User: The target is a HicB family antitoxin from Selenomonas, possibly a single domain of it, and the binder is a 79-residue minibinder.

Target sequence: MAHLPDHYTYPAILQKIGDHYGVYFPDLPGCIATGAAADEAFAAAKEGLALHLWGMEQDGDTIPKPSAVDTLQMKQGDVLCLLDANMFSMRAEMNHRPVKKTLTIPWYLNELAEKHRLNFSQILQSALRDRLSV

Starting binder: MSRRSEEEERRERERRRLERRIRQIELLIAQYREGIRFLRAMEGGELGDFREEMIEAIRKKIRKKEKEKQKFLRRLAQV

This is the structural model for those sequences.
């Protein structure tokens, strides 16, 4: 059967509203994010896009095709950006049971990590997220 | 590991799973509510009746997710 895409790209429109910014997706009614600054609003919109699309997938909703950017109606002052949603990462995050991994590390690292009471699982997860850009 | 210890671990895993799903639903609801706030803060007239239709569509999504949240909360209470 058809495989759901690992990535979606949608046009997003940033608008200033009072003291803050809103970002909405013309093709995805209800997918809206806000922030005090424009970069914050866009960052929230990237995360919100992935979450919104995941919710649509779970509900069995039809995922609309993105509009061509030249068909969008924009107000003066609006900013257009194409935002990508990484659905592989989002689905993986939502579909987790913890998995045990058995690893060996050099003795000296183990001794130092235990002395400093480090959480191996949290450190490993953070390192993996960094390397995988998730 | 005793039978009780295995059952306790199973219940704790299910509890964590349910709590995670509830938190994800809450994130969706919060995003939808921000959307309604944003639509209401837009200057009037330009969207007119379409704005109210969009708000109502979002409210429908919120009601659906709140119903799903209550379902998971009831399951969590049974763990």
């Amino acid at each position: 059967m058809a495989h759901l895409p690992d990535h979606y790209t949608y046009p997003a429109i940033l608008q200033k509203i009072g003291d803050h910014y809103g970002v909405y997706f013309p093709d995805l009614p209800g997918c809206i994010a806000t922030g005090a600054a424009a970069d914050e609003a866009f960052a929230a919109a990237k995360e919100g896009l992935a979450l919104h699309l995941w919710g649509m997938e779970q509900d069995g909703d039809t995922i609309p095709k993105p509009s061509a950017v030249d068909t969008l109606q924009m107000k003066q002052g609006d900013v257009l950006c194409l935002l990508d949603a990484n659905m592989f990462s989002m689905r993986a995050e939502m579909n987790h049971r913890p998995v045990k991994k058995t690893l060996t590390i050099p003795w000296y690292l183990n001794e130092l990590a235990e002395k400093h009471r480090l959480n191996f699982s949290q450190i490993l997860q953070s390192a993996l997220r960094d390397r995988l850009s998730v | 590991m005793s039978r009780r210890s295995e059952e306790e671990e199973r219940r704790e895993r299910e509890r964590r799973r349910l709590e995670r799903r509830i938190r994800q639903i809450e994130l969706l609801i919060a995003q939808y509510r921000e959307g309604i706030r944003f639509l209401r803060a837009m200057e009037g007239g330009e969207l007119g009746d379409f704005r109210e239709e969009m708000i109502e569509a979002i409210r429908k999504k919120i009601r659906k997710k709140e119903k799903e949240k209550q379902k998971f909360l009831r399951r969590l209470a049974q763990v």

What is the site like?

Reply: On the target, strands carry Ile17, Gly22, Tyr24, Ile32 and Thr34, next to a loop with Pro29 and Gly30. A helical stretch presents Leu51, His52, Trp54, Gly55 and Asp59, and Met94 lies in a later helix. The binder meets this surface with two helices and their connecting loop. All structures and binding effects here come from computation, with none measured.

User: Take the starting binder as the parent sequence. What do R20K and F38T do?

Reply: Predicted binding is about the same, so the parent sequence stays. The pose shifts, and the binder's Lys20 hydrogen-bonds to target Asn95, where arginine only grazed Met94 and His96. Phe38 covered the target's Ile17, Gly22 and Ile32, while the smaller threonine sits against Ile32 and Thr34. Gains and losses may cancel.

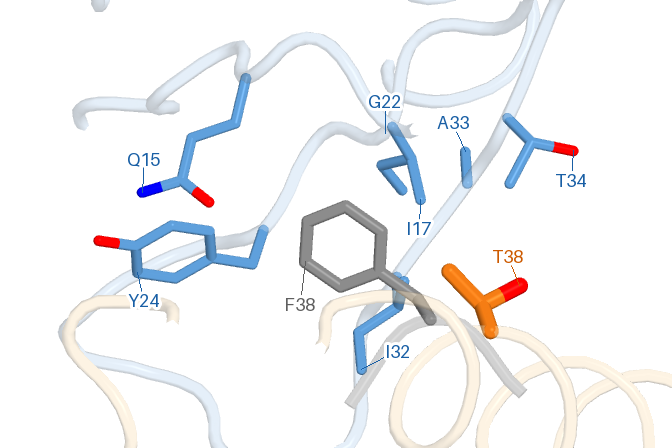
F38T near target Ile17, Ile32 and Thr34, with the old side chain gray, the new one orange and target residues blue. Here and below, any dashes link polar atoms that lie close in one sampled model; only those that persist from model to model count as bonds in the text.

User: What about E34N, E53R and K65Y?

Reply: This mutant ranks far better and becomes the parent sequence. On the binder's second helix, Tyr65 replaces a salt bridge to target Asp59 with a hydrogen bond and packing against it. Asn34 gives up glutamate's hydrogen bond to target Thr34, and position 53 has no lasting contact either way. Tyrosine is a plausible contributor, but this mutant cannot separate the three.

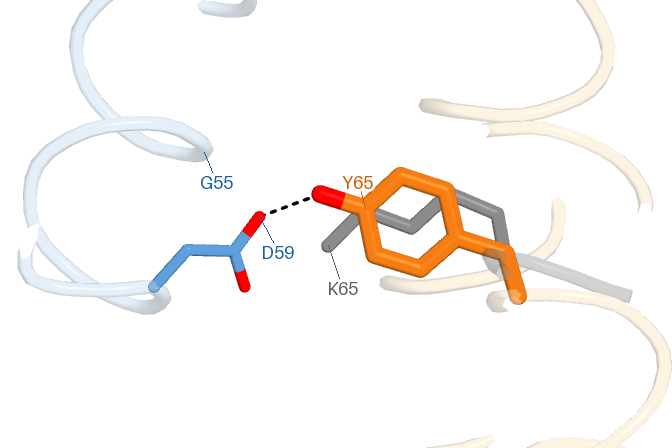
K65Y beside target Gly55 and Asp59.

User: How do Q24Y and L47Y fare?

Reply: Predicted affinity is lower, and both are dropped. The binder's Gln24 lay against target Trp54 and Met94, hydrogen-bonding to the Met94 backbone. Tyrosine keeps the packing but bonds to Glu93 instead, while Tyr47 in the binder's loop leans on target Lys75. Despite new contacts nearby, binder Leu27, Leu28 and Gln31 each lose some packing, so the ring at 24 may displace the first helix.

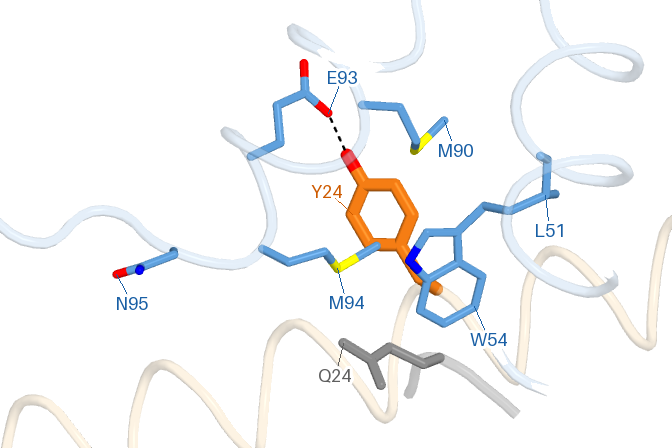
Q24Y near target Trp54, Glu93 and Met94.

User: And Q24L, Y32F and F38K?

Reply: The mutant ranks far worse and is discarded. No reliable pose emerges, so only the old contacts can guide us. The mutations remove the groups that hydrogen-bond from binder Gln24 to target Met94 and from binder Tyr32 to target His52, and they put a charge beside the target's nonpolar Ile17 and Ile32. Any of these could matter.

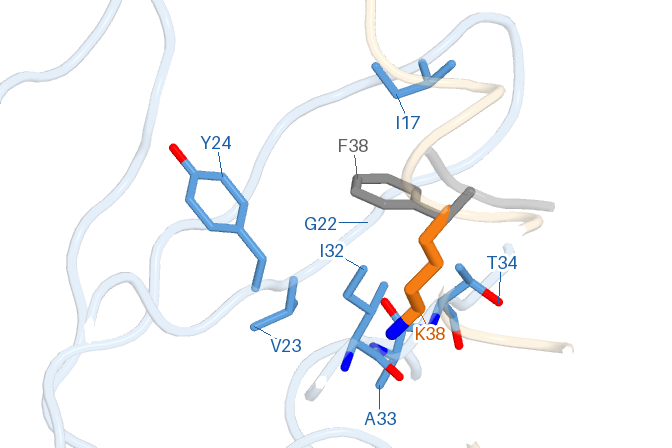
F38K laid onto the earlier pose, near target Ile17, Gly22 and Ile32.

User: What does A57V do alone?

Reply: It is predicted to stabilize the complex and joins the parent sequence. Alanine made no steady contact from the second helix, whereas the branched valine reaches the ring of target Pro29. The binder's Phe50 also gains packing on target Pro26 and Pro29, and its Leu47 on Tyr24. Filling a small nonpolar gap seems to seat this region more closely.

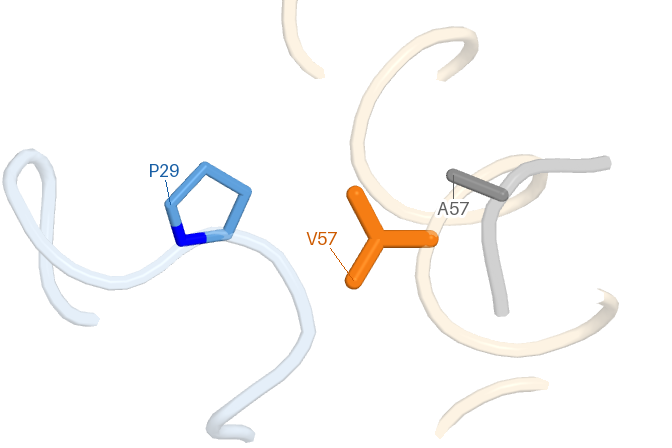
A57V beside target Pro29.

User: What if that position becomes serine, V57S?

Reply: Predicted binding is much weaker, so valine stays. Small, polar serine loses target Pro29, and the binder's Leu47 and Phe50 come away from target Tyr24. Like alanine, it probably lacks the nonpolar bulk to reach the proline.

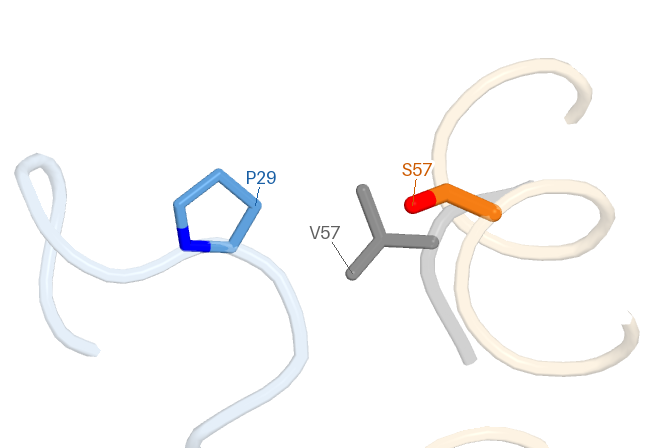
V57S beside target Pro29.

User: How about E46H, L47Y and K61S?

Reply: They rank far worse and are not kept. The complex has no trustworthy pose. In the parent sequence, binder Lys61 forms salt bridges with the target's Asp59 and Asp61, Leu47 rests on target Tyr24, and Glu46 hardly makes contact. Serine cannot pair with those acids as lysine does, but the loop mutations may share the blame.

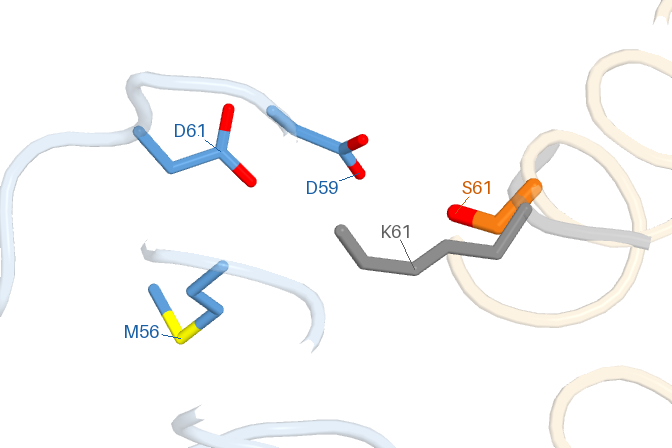
K61S laid onto the earlier pose, near target Met56, Asp59 and Asp61.

User: What happens on restoring lysine with Y65K?

Reply: It is predicted to destabilize the complex greatly, and Tyr65 is retained. The salt bridge to target Asp59 returns, but the ring's packing goes, and the binder's Tyr32 loses its hold on target His52. This isolates position 65, where tyrosine beats a complementary charge, perhaps because a rigid ring also steadies neighboring contacts.

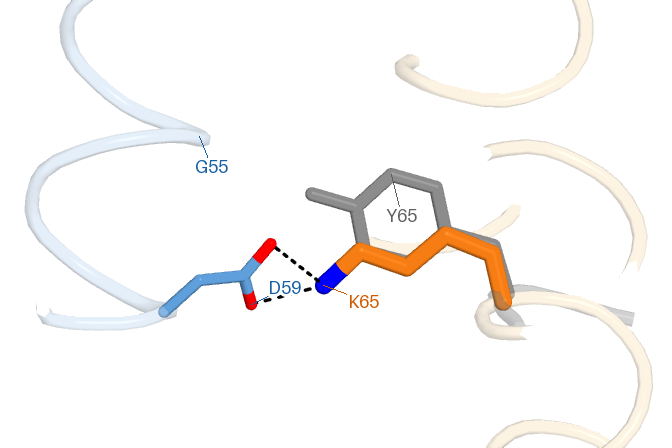
Y65K beside target Gly55 and Asp59.

User: What about Q24N with M54D?

Reply: Predicted affinity is higher, making this mutant the parent sequence. The binder's shorter Asn24 preserves glutamine's contacts with target Trp54 and Met94. Its Asp54 gives up methionine's packing on target Ile32 but stays against Pro29 and Gly30, adding a hydrogen bond to the Gly30 backbone. Binder Arg53 and Val57 gain contacts on that same loop, though some packing is lost elsewhere. The new bond may explain the gain, but neither mutation is tested alone.

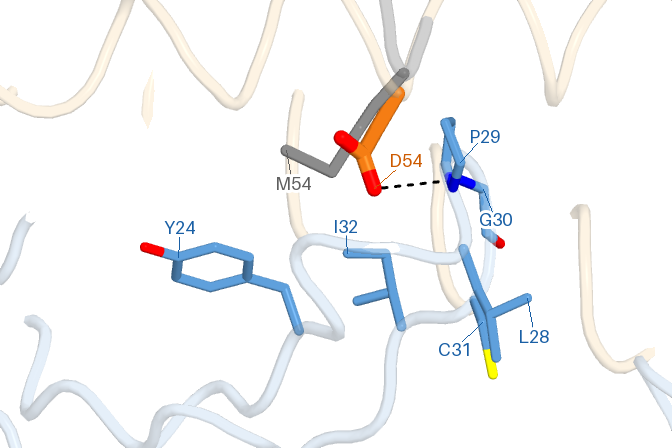
M54D near target Pro29, Gly30 and Ile32.

User: Does M42L change anything?

Reply: Predicted binding is essentially unchanged, and Met42 stays. At the end of the binder's first helix, either side chain rests on target Ile17, which suggests that both supply enough nonpolar surface.

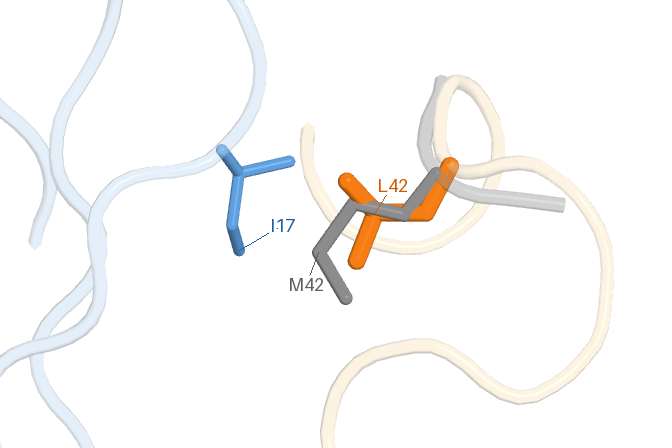
M42L beside target Ile17.

User: And Y65M?

Reply: It ranks far worse, with no dependable pose, and is set aside. Methionine offers neither a flat ring nor a hydroxyl to hydrogen-bond with target Asp59. Taken with the lysine result, this suggests that a long side chain is not enough here.

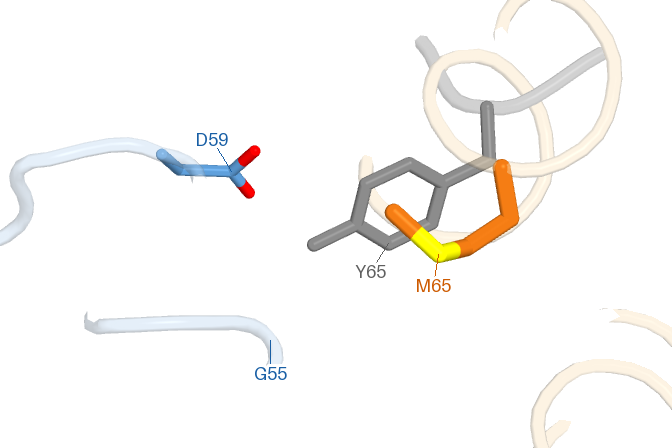
Y65M beside target Gly55 and Asp59.

User: What does F38Y do?

Reply: Predicted affinity is about level, so the parent sequence stands. The binder's ring still covers target Gly22 and Thr34, exchanging Ile17 for His20 and Ile32. The added hydroxyl seems to be accommodated without benefit.

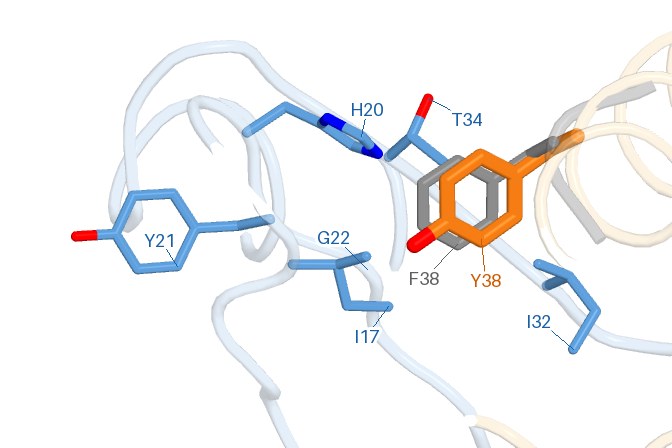
F38Y near target Ile17, His20, Gly22 and Thr34.

User: Suppose F38Y comes with L47G and G48S?

Reply: The mutant ranks about the same and is not adopted. The binder's Tyr38 now hydrogen-bonds to the backbone of target Gly22. Gly47 loses leucine's packing on target Gln15 and Ile17, and position 48 has no stable contact before or after. That packing appears dispensable, unless the new bond offsets its loss.

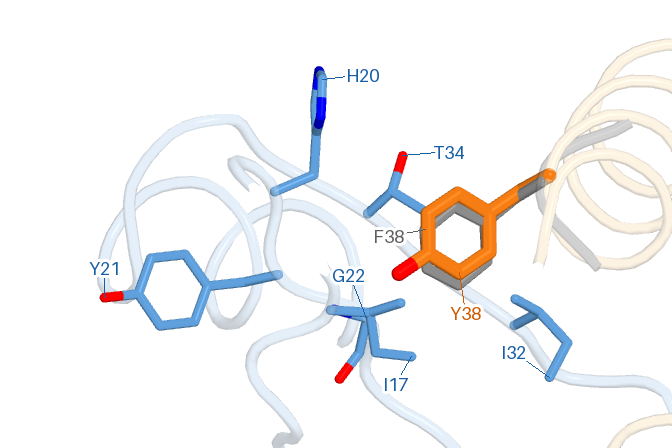
F38Y near target Ile17, Gly22 and Thr34.

User: How do L39K, F50T and R53E turn out?

Reply: They are predicted to weaken binding sharply, and none is carried forward. Binder Leu39 lay on target Ile32 and Phe50 on Tyr24, while Arg53 touched Pro29 and hydrogen-bonded to the Pro26 backbone. None of the replacements holds a contact. The pose moves, and binder Gln31, Tyr32 and Asp54 lose hydrogen bonds too. Stripping nonpolar cover and reversing a charge could each contribute.

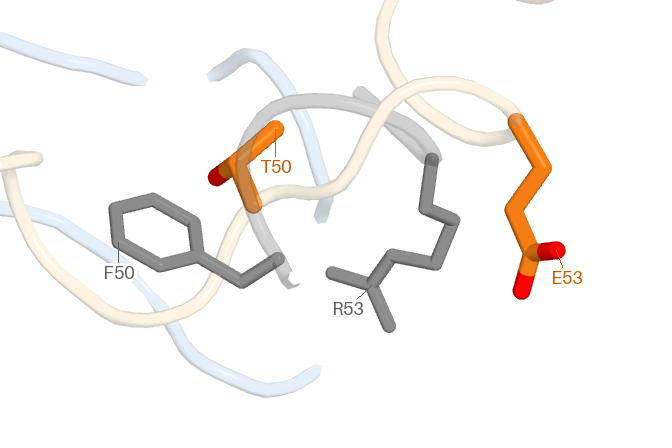
R53E and F50T with the old binder laid onto the new pose, where no target residue is near enough to draw.

User: What about L27K with G48S?

Reply: Predicted binding is far weaker, so the parent sequence is kept. The binder's Leu27 packed against target Met94, whereas lysine forms a salt bridge with Glu93. Ser48 again makes no steady contact and was tolerated in an earlier mutant, so L27K is the likelier cause. An exposed ion pair probably repays little of the lost hydrophobic contact.

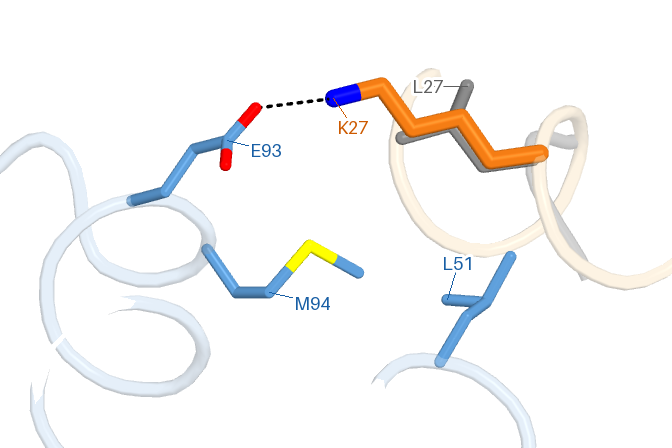
L27K near target Leu51, Glu93 and Met94.

User: And F38Y with just G48S?

Reply: Predicted affinity hardly moves, and neither is kept. Binder Tyr38 retains phenylalanine's packing and bonds to the target's Gly22 backbone, Ser48 stays clear, and Val57 slips off target Gly30. The extra hydrogen bond brings no evident gain, perhaps because it merely replaces one to water.

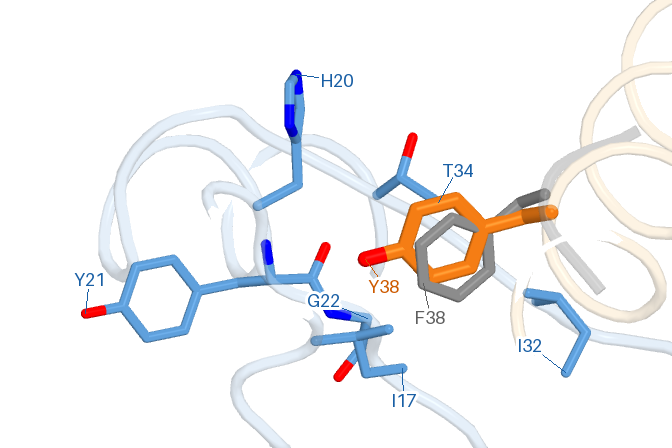
F38Y beside target Gly22, Ile32 and Thr34.

User: What do F38A and E46D do?

Reply: They rank about level with the parent sequence, which stays. Binder Ala38 keeps only target Thr34, losing Ile17 and Gly22. Asp46 rests against target Lys75 without the backbone hydrogen bond that Glu46 made. The contacts do not explain why losing the ring costs so little, but it appears nonessential.

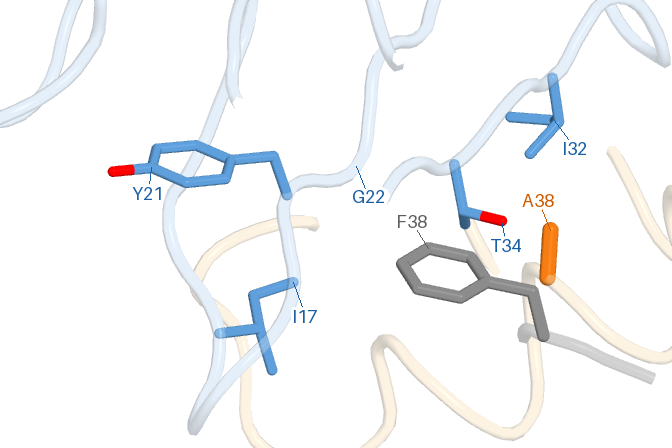
F38A near target Ile17, Gly22 and Thr34.

User: How about L28M, L39Q and E46L?

Reply: This mutant is predicted to destabilize the complex and is dropped. Binder Met28 keeps leucine's contacts with target Leu51, Trp54 and Gly55. Polar Gln39 only brushes target Ile32, and Leu46 loses the backbone bond to target Lys75. Binder Gln31 and Phe38 also shed packing. Uncovering Ile32 may hurt, though no mutation is isolated.

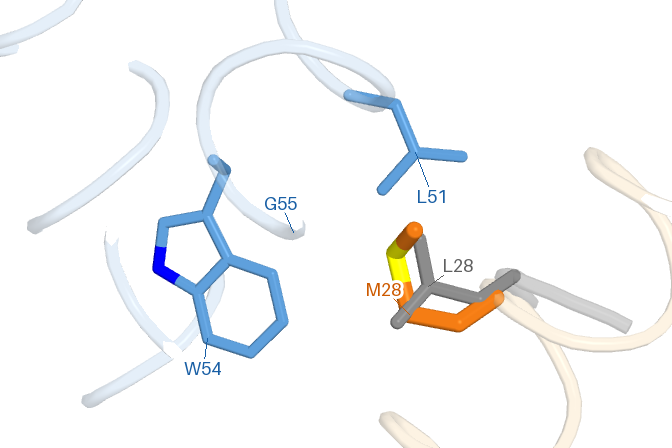
L28M near target Leu51, Trp54 and Gly55.

User: What about L28M, F38Y and K61R?

Reply: Predicted binding is weaker, so these are left out. Binder Arg61 adds target Asp59 to lysine's salt bridge with Asp61, and Tyr38 adds packing on target Ile32. However, Met28 loses target Trp54, binder Gln31 leaves target Gly48, and Tyr65 stops packing on Asp59. Since F38Y alone is neutral, suspicion falls on the other two. Both mutants containing L28M rank worse, hinting that the branched leucine fits better.

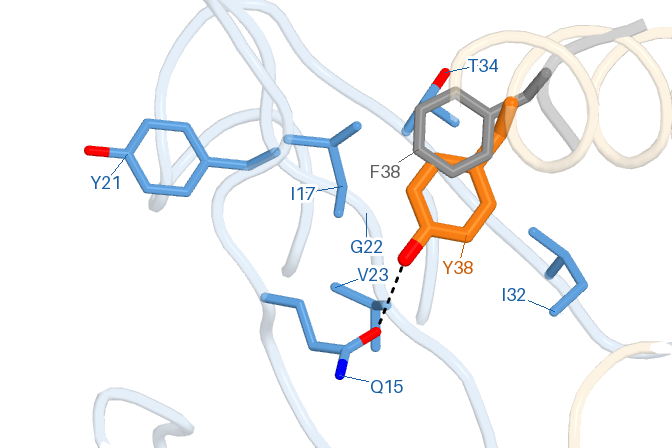
F38Y near target Ile17, Gly22, Ile32 and Thr34.

User: Which design is best overall?

Reply: The parent sequence carrying Q24N, E34N, E53R, M54D, A57V and K65Y. It ranks far better than the start, and its interface is predicted with confidence.

Final binder: MSRRSEEEERRERERRRLERRIRNIELLIAQYRNGIRFLRAMEGGELGDFRERDIEVIRKKIRKYEKEKQKFLRRLAQV

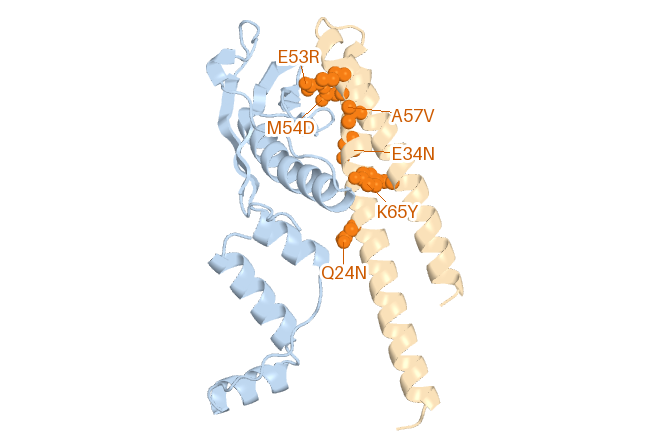
The final complex, with the target pale blue, the binder pale orange and side chains that differ from the start as orange spheres.

User: What does this target want from a binder?

Reply: The predictions most clearly favor tyrosine at binder position 65, against target Asp59, and a compact nonpolar side chain such as valine at 57, against target Pro29.

Combined mutations give less certain support for the rest. On the binder's first helix, the predictions favor a small amide at 24 for the target's Met94 backbone, leucines at 27, 28 and 39 for its nonpolar patches, and Gln31 and Tyr32 for hydrogen bonds to its Gly48 and His52. On the second, they favor Phe50 against target Tyr24, Arg53 and Asp54 along the target's Pro26 to Gly30 loop, and Lys61 by its acidic patch. Binder positions 38, 42 and 48 appear to allow some variation.

The predictions argue against lysine or methionine at 65, serine at 57, probably a bulky ring at 24, and trading the hydrophobic contacts at 27, 39 and 50 for polar or charged groups, even when a salt bridge results.